# Side-chain swaps in a nanobody against a Terrabacteria acyltransferase

The target is an acyltransferase from the Terrabacteria group, possibly a single domain of it.

Target sequence: MTIGRGDVWVPEPESPLGGFIIEDDVIICAGAKIVCARGFLTVGKGAVIGANAVVTKSVPAGEIWAGCPARKIGTR

Starting nanobody, numbered sequentially along the chain: QVQLQESGGGLVQPGGSLRLSCAASGDVSDLLALGWYRQSPGKQRELVATIFFNGETDHVYSVKGRFTISRENAKNAWYLQMNSLKPEDTGVYYCHALFEDDEESWGQGTQVTVSS

Predicted complex (target, then binder):
Amino acid sequence: MTIGRGDVWVPEPESPLGGFIIEDDVIICAGAKIVCARGFLTVGKGAVIGANAVVTKSVPAGEIWAGCPARKIGTR
Amino acid sequence: QVQLQESGGGLVQPGGSLRLSCAASGDVSDLLALGWYRQSPGKQRELVATIFFNGETDHVYSVKGRFTISRENAKNAWYLQMNSLKPEDTGVYYCHALFEDDEESWGQGTQVTVSS
């Protein structure tokens, strides 16, 4: 298992007040994208976002998500 | 339900260029991302490039500098400009639309063949 520093990309401002919240202990792997056009998206505490995943909705705490669109593939 | 139609594929010599088009019918106001994928015989469909709702783009390493994804302003049309084509680029190219609430649409594909 490889855990790397992730790149976080968002299509709107990265302001904490708009678009998304990344909670504590989240791992975002390289090339992952967090896409939130409207509303709020939360990446829950301890979640893992796989390399090159495209996250389009909130990720529950402790879950491992991958793919485009990102889907749950496990738990941490 | 949005429907996608690809066009612009064909036969081209190595080093040549093609421009693929993807046209959407229906309401795309909830579109989050449009991607181009390709599939060579016997291989899995792979991502080539993505354009997001805010206009930002991403291209996989193997096509960076050669392919450019774009959107026609204020229209339901997207393009993949393919330059410096190689035989390895041969495959069926699909456009894929990802909308809010995990709705997706795929086109039927357009064949690109790069051969002498």

All structures and outcomes here are computed predictions, and none has been checked by experiment.

## CDR2 and its neighbours

The first candidate carries Ala33Leu/Phe52Tyr and scores above the starting nanobody. In CDR1, Ala33 has no lasting contact with the target, whereas the longer leucine just reaches target Val54. In CDR2, tyrosine lies against target Trp9, Lys33 and Val35, as phenylalanine does. An aromatic ring suits this surface of an indole, a lysine's carbon chain and a valine. Elsewhere, binder Asp58 stops resting on target Lys33, and binder Asp102 on target Lys57. The contacts offer no clear reason for the gain, and neither swap can be credited alone. Both enter the parent sequence, the best design so far, on which each new candidate is built.

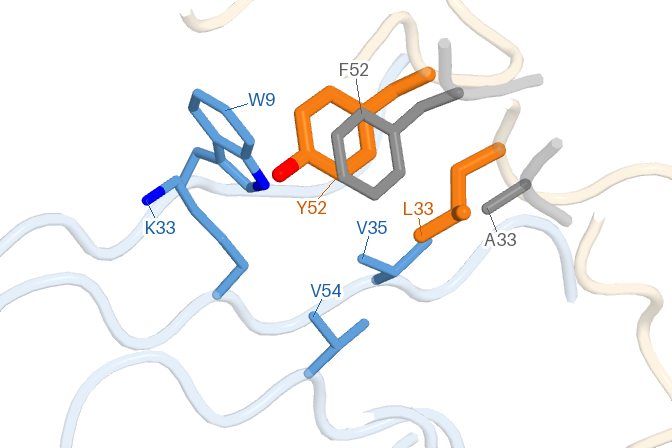
Ala33Leu/Phe52Tyr beside target Trp9, Lys33, Val35 and Val54, with old side chains in gray, new ones in orange and target residues in blue. Dashes in these pictures mark polar contacts in a single prediction; the text goes by what most predictions agree on, which may be fewer bonds.

Tyr52His/Glu104Arg scores far below the parent sequence. In the parent, Tyr52 covers target Trp9, Lys33 and Val35, and Glu104 in CDR3 leans on target Pro69. The candidate cannot be placed reliably on the target, so its contacts are unknown. Histidine offers a smaller, more polar ring, and arginine brings positive charge to a loop facing target Lys57 and Arg71. Either could be responsible, and neither is kept.

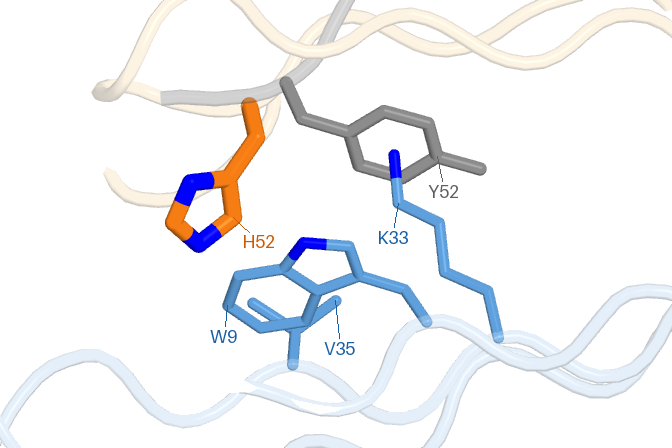
Tyr52His with target Trp9, Lys33 and Val35.

With Phe53Ser alone, the nanobody scores below the parent sequence. This CDR2 phenylalanine sits against target Val35, Cys36 and Ala37, while serine holds no steady contact. A new contact between binder Leu33 and target Cys68 does not make up the difference. The likely cost is the loss of buried nonpolar surface, and Phe53 stays.

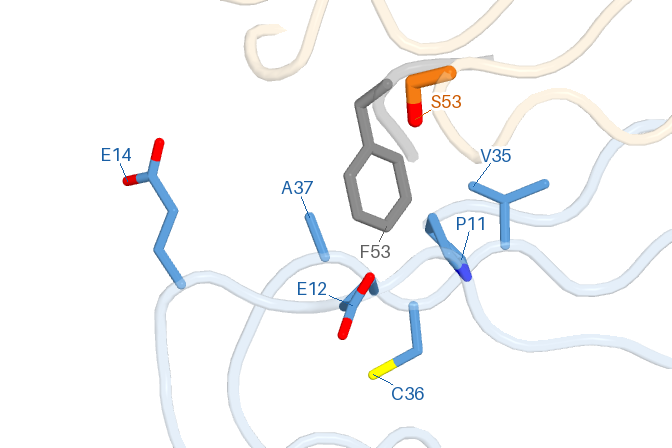
Phe53Ser near target Pro11, Glu14, Val35, Cys36 and Ala37.

The double swap Phe53Ser/Asn54Asp scores far below the parent sequence. It removes the same ring and also replaces binder Asn54, which grazes target Glu12, and no dependable arrangement of the complex emerges. Because the drop is larger than with Phe53Ser alone, the aspartate appears to add a penalty in this setting, perhaps through repulsion from target Glu12 and nearby Glu14. The parent is unchanged.

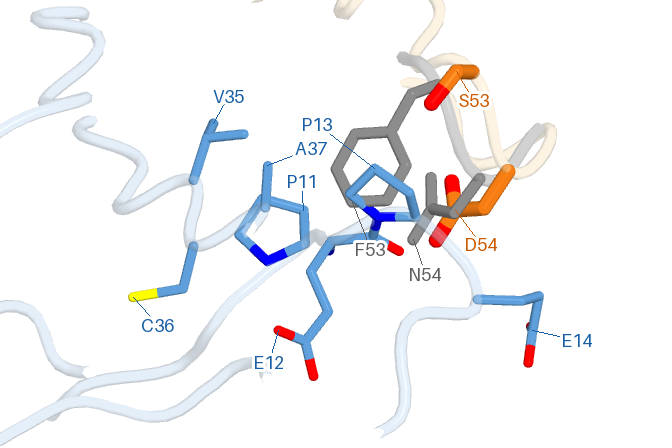
Phe53Ser/Asn54Asp beside the target stretches Pro11 to Glu14 and Val35 to Ala37.

Tyr52Met scores about level with the parent sequence. Of the tyrosine's three target partners, methionine retains Val35 and gives up Trp9 and Lys33. The nanobody also shifts, bringing its Leu47 against target Asn52 and its Thr50 and Asp58 against target Lys33. These new contacts may compensate for the missing ring, suggesting that a flexible nonpolar side chain is tolerated here. With no gain from the swap, Tyr52 remains.

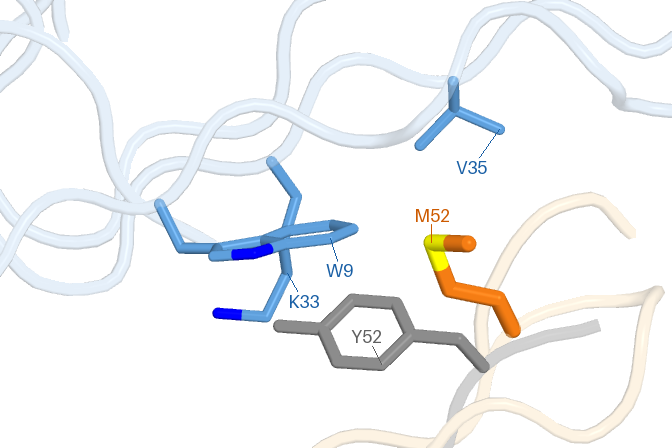
Tyr52Met alongside target Trp9, Lys33 and Val35.

## CDR3 and the target surface around Pro69

A candidate bearing Leu98Lys scores far below the parent sequence. Leu98, in CDR3, makes a nonpolar contact with target Pro69, and with lysine the model finds no trustworthy placement for the nanobody. Target Lys57 and Arg71 border this area, so an added positive charge is plausibly repelled. The swap is dropped.

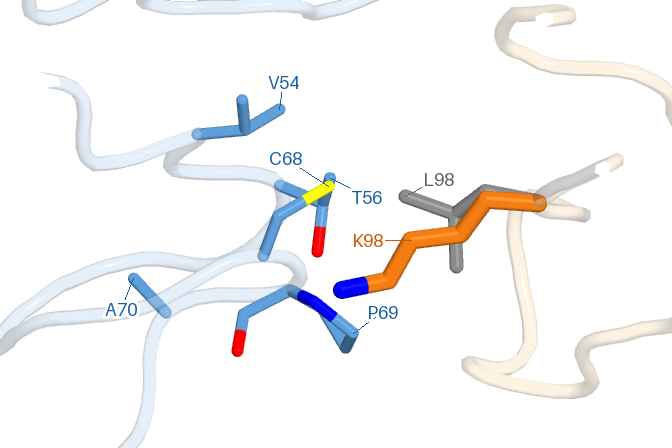
Leu98Lys laid onto the parent's pose, with target Val54, Thr56, Cys68, Pro69 and Ala70.

Asp102Ile/Glu104Trp also scores far below the parent sequence. Binder Asp102 forms a hydrogen bond with target Thr56 and salt bridges with target Lys57 and Arg71, and both it and Glu104 touch target Pro69. The candidate's position on the target is unresolved. Removing two acids from CDR3 probably spoils its charge match to this basic patch, although a poor fit of either new side chain is also possible. Neither swap goes forward.

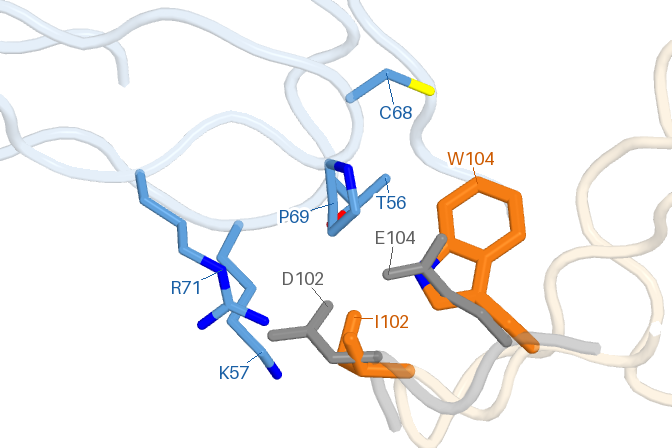
Asp102Ile/Glu104Trp with target Thr56, Lys57, Cys68, Pro69 and Arg71.

When the swaps are Phe53Trp/Asp102Leu, the candidate again scores far below the parent sequence. There is no reliable structure from which to read new contacts. Tryptophan may be too bulky for the place Phe53 occupies against target Val35, Cys36 and Ala37, while leucine cannot reproduce the aspartate's polar bonds to target Thr56, Lys57 and Arg71. The two effects cannot be separated, and both swaps are discarded.

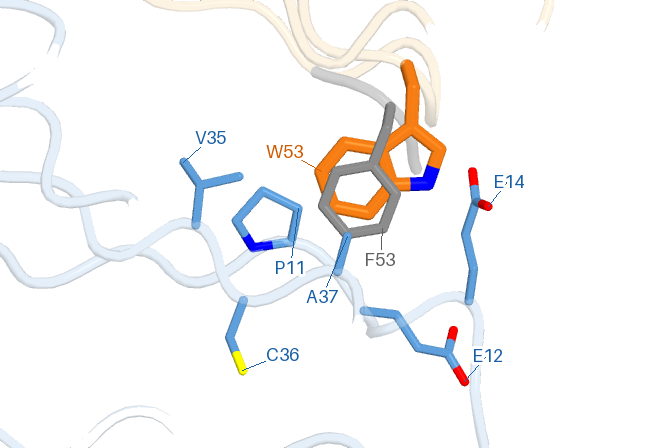
Phe53Trp near target Pro11, Glu14, Val35, Cys36 and Ala37.

Glu56Asp/Asp102Trp scores above the parent sequence. In CDR2, the shorter acid at position 56 still rests against target Trp9. In CDR3, Trp102 gives up the aspartate's two salt bridges but keeps a hydrogen bond to target Thr56 and spreads across target Lys57, Trp65, Pro69 and Arg71. Neighbouring binder Asp101 takes up a salt bridge with target Lys57. A broad indole can lie along lysine and arginine side chains and interact favorably with their charges, which isoleucine and leucine cannot do in the same way. That makes Trp102 a plausible contributor, though this pair does not isolate it. Both swaps join the parent sequence.

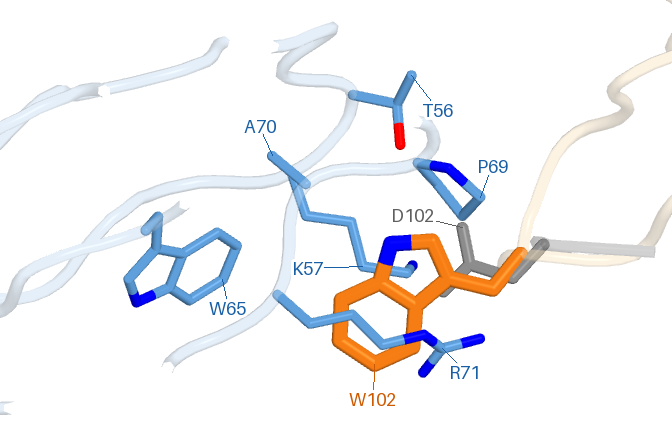
Asp102Trp among target Thr56, Lys57, Trp65, Pro69 and Arg71.

With Leu98Asp, the candidate scores above the updated parent sequence. Aspartate preserves the leucine's contact with target Pro69 and adds a hydrogen bond to target Thr56 and salt bridges to target Lys57 and Arg71. Its neighbours adjust: binder Asp101 loses its bridge to Lys57, and Trp102 loses its links to Thr56 and Pro69. Farther away, binder Leu33 meets target Thr56, framework Leu47 settles against target Cys68, and framework Tyr37 forms a hydrogen bond with that cysteine's backbone. The opposite results for lysine and aspartate suggest that position 98 responds to the positive charge of the patch. Asp98 is carried forward.

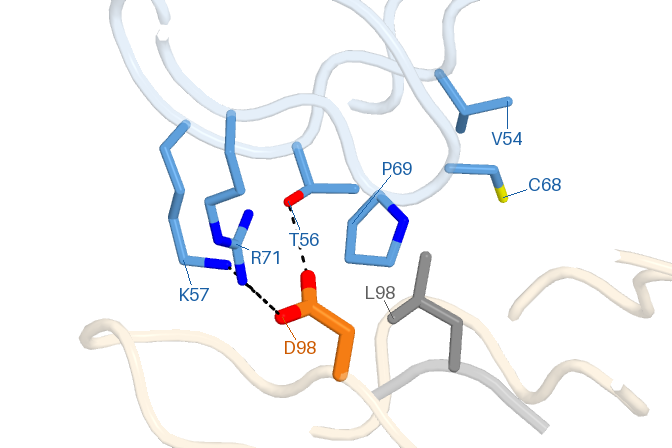
Leu98Asp with target Val54, Thr56, Lys57, Cys68, Pro69 and Arg71.

## The CDR1 and CDR2 side of the interface

Asp30Arg scores about the same as the parent sequence. The CDR1 aspartate forms a salt bridge with target Arg38, whereas arginine only brushes that residue, and binder Tyr52 also loses contact with target Lys33. The contacts do not explain why reversing the charge costs so little, although a salt bridge open to water often contributes only modestly. Asp30 is retained.

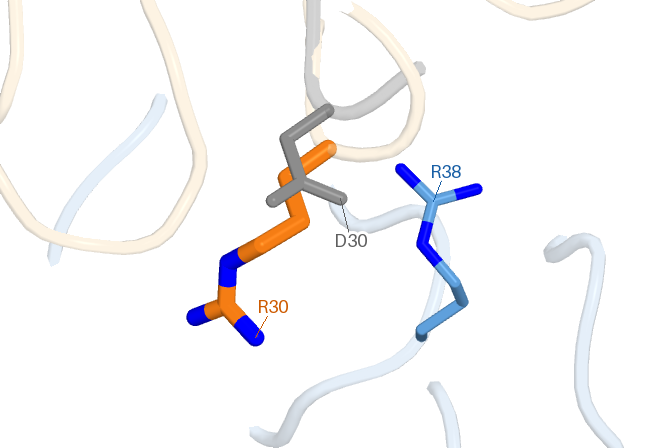
Asp30Arg next to target Arg38.

The Tyr52Glu candidate scores far below the parent sequence. Tyrosine here lies against target Lys33 and Val35, and the glutamate variant yields no convincing complex. An acid could in principle pair with the lysine, but it would also put a charge against the valine and remove a broad nonpolar face. Since phenylalanine, tyrosine and methionine are all accommodated, nonpolar bulk seems to be what this position needs. Tyr52 stays.

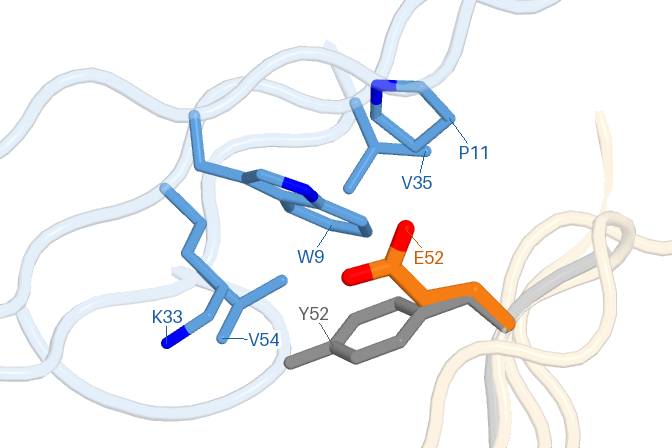
Tyr52Glu laid onto the parent's pose, with target Trp9, Pro11, Lys33, Val35 and Val54.

Asp56Glu, which restores the starting residue, scores on a par with the parent sequence. Neither acid holds a steady target contact in this comparison, so side-chain length appears to matter little at this CDR2 position. The result points to Trp102 as the likelier source of the earlier gain from Glu56Asp/Asp102Trp. The parent keeps Asp56.

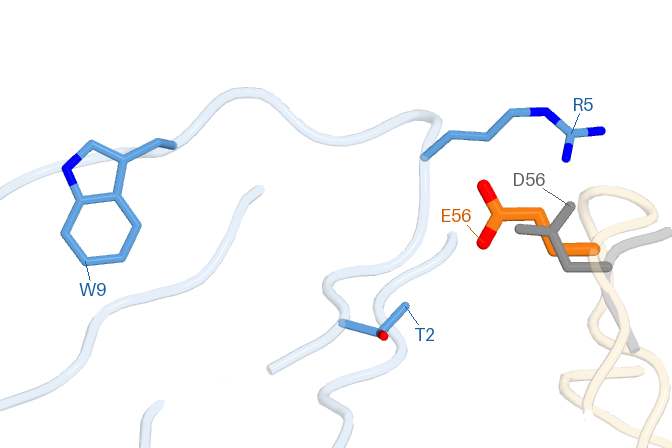
Asp56Glu with target Thr2, Arg5 and Trp9.

Together, Leu32Phe/Thr50Met score far below the parent sequence. Leu32 in CDR1 sits against target Thr56, and Thr50 in CDR2 makes glancing contact with target Cys68. With both enlarged, the model cannot settle on how the proteins meet. Crowding is a reasonable inference, particularly from a rigid ring at a position already in contact, but the pair does not show which swap is responsible. Neither is adopted.

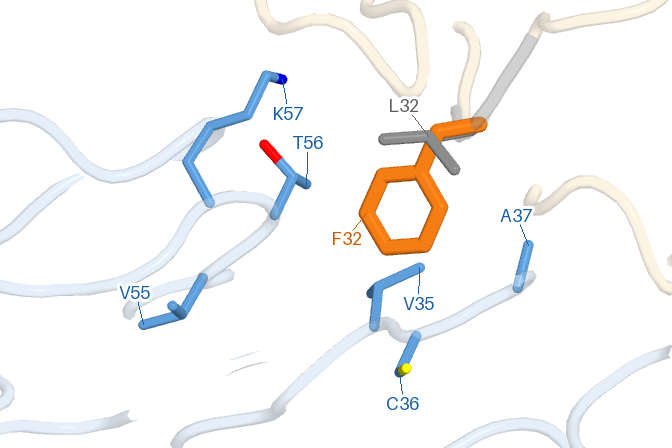
Leu32Phe laid onto the parent's pose, beside target Val35 to Ala37 and Val55 to Lys57.

## Contacts from target Trp65 to Arg71

Returning to the starting residue with Trp102Asp gives a candidate that scores far below the parent sequence. Tryptophan covers target Lys57, Trp65 and Arg71, while aspartate touches only Lys57, and binder Leu33 comes away from target Thr56. Asp102 does not recover its earlier salt bridges, possibly because Asp98 now holds those partners. This single swap shows that the tryptophan matters in the current parent, probably for the surface it covers, and it is kept.

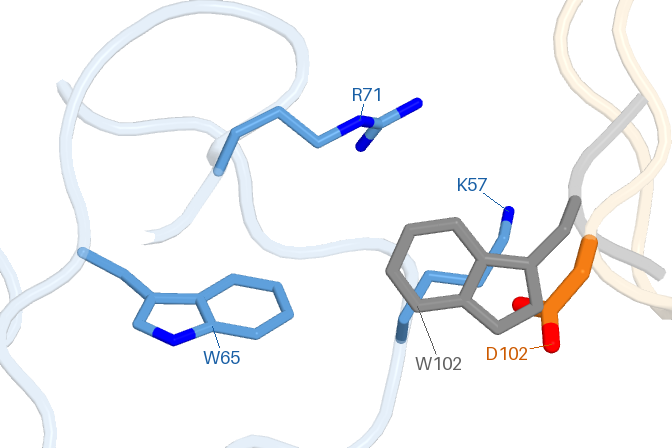
Trp102Asp beside target Lys57, Trp65 and Arg71.

Thr50Leu scores roughly even with the parent sequence. Leucine turns the threonine's marginal contact with target Cys68 into a fuller one, without evident benefit. Binder position 50 can therefore accept at least one larger nonpolar side chain. That casts more suspicion on Leu32Phe in the earlier pair, although methionine need not behave like leucine. Thr50 remains.

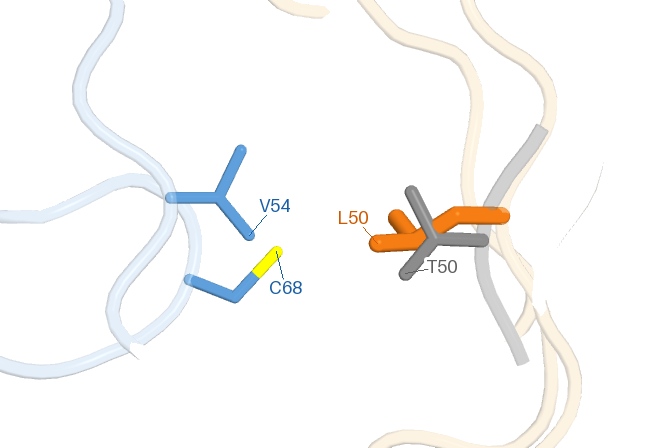
Thr50Leu near target Val54 and Cys68.

## CDR3 and the target's basic residues

The conservative swap Glu100Asp scores above the parent sequence. Glutamate both lies along target Arg38 and forms a salt bridge with it. Aspartate, one methylene shorter, keeps only the bridge, and binder Leu32 gains a contact with target Val35. The shorter acid may hold the same charge pair with less flexibility, or let CDR1 sit closer to the target. Asp100 becomes part of the parent sequence.

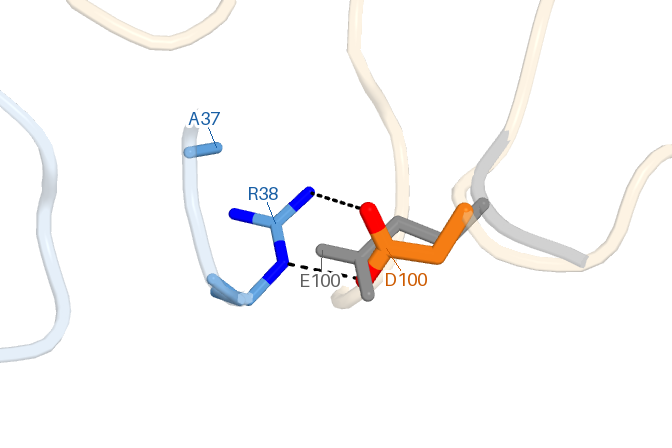
Glu100Asp with target Ala37 and Arg38.

With Asp98Gln, the nanobody scores far below the parent sequence. Glutamine still touches target Pro69 but lacks the aspartate's hydrogen bond to target Thr56 and its salt bridges to target Lys57 and Arg71. Binder Phe99 also loses a backbone hydrogen bond with Lys57, and binder Leu32 and Leu33 part from target Val35 and Thr56, respectively. A new contact between binder Phe53 and target Pro13 does not compensate. As glutamine is polar but neutral, the negative charge appears to be what sets aspartate apart, though its shorter length may also help. Asp98 stays.

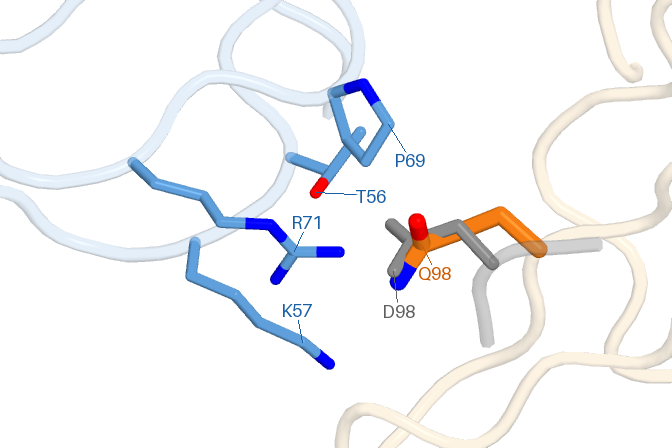
Asp98Gln among target Thr56, Lys57, Pro69 and Arg71.

## CDR2 between target Pro11 and Ala37

Phe53Ser, repeated in the current background, scores far below the parent sequence. The ring now spans target Pro11, Glu14, Val35 and Ala37, and serine again makes no lasting contact. Binder Asp30 and Leu31 lose their backbone hydrogen bonds with target Arg38, and binder Asp56 loses a contact with target Trp9, while Leu32 gains one with target Ala37. These wider losses suggest that the ring also helps seat CDR1, which could explain why the penalty is larger than before. Phe53 is retained.

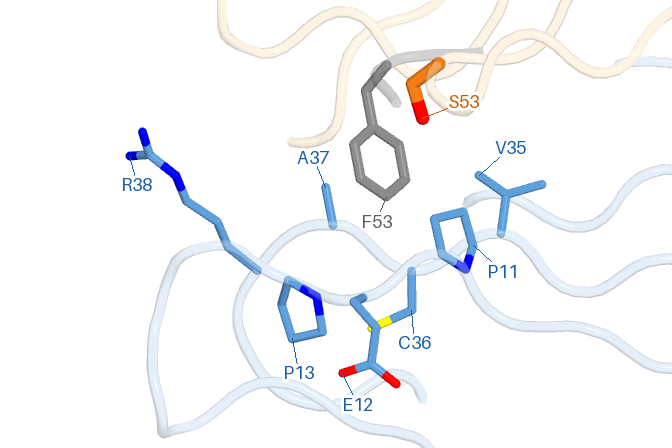
Phe53Ser beside target Pro11 to Pro13 and Val35 to Arg38.

## The whole interface

The best design is the parent sequence established by Glu100Asp. It carries Ala33Leu/Phe52Tyr/Glu56Asp/Leu98Asp/Glu100Asp/Asp102Trp, scores far above the starting nanobody and has a confidently predicted interface.

Final sequence: QVQLQESGGGLVQPGGSLRLSCAASGDVSDLLLLGWYRQSPGKQRELVATIYFNGDTDHVYSVKGRFTISRENAKNAWYLQMNSLKPEDTGVYYCHADFDDWEESWGQGTQVTVSS

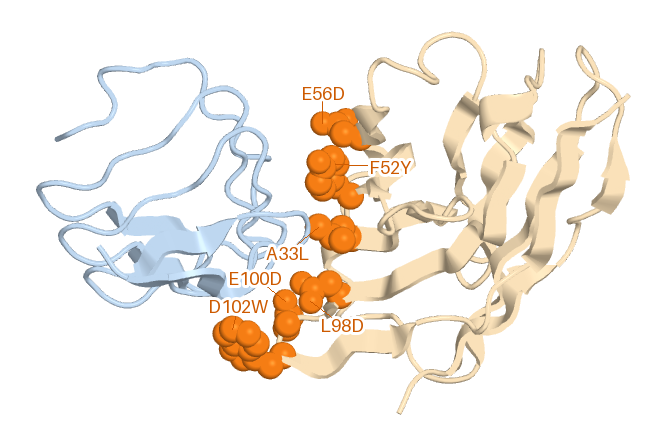
The final complex, with the target in pale blue, the nanobody in pale orange and the side chains that differ from the start as orange spheres.

The predictions favor a CDR3 that meets the target's basic surface with short acids and one large aromatic residue. Binder Asp98 engages target Thr56, Lys57 and Arg71, binder Asp100 pairs with target Arg38, and binder Trp102 covers target Lys57, Trp65 and Arg71. Placement appears to matter more than total charge, since an extra acid in place of Trp102 is strongly disfavored. Binder Glu104 also bridges to Arg71, although its contribution is never isolated.

On the other side of the interface, the predictions favor nonpolar bulk: phenylalanine at binder position 53 against target Pro11, Val35 and Ala37, and an aromatic ring or methionine at position 52 against Val35. Binder Leu32 and Leu33 adjoin target Thr56, and framework Tyr37 and Leu47 meet target Cys68. Binder positions 30, 50 and 56 allow some latitude, accepting arginine, leucine and glutamate, respectively.

For predicted binding, the changes to avoid are lysine or glutamine at binder position 98, glutamate at 52, serine at 53 and a return to aspartate at 102. Paired swaps give less certain warnings against histidine at 52, tryptophan at 53, an acid at 54, phenylalanine at 32 with methionine at 50, aliphatic residues at 102, and arginine or tryptophan at 104.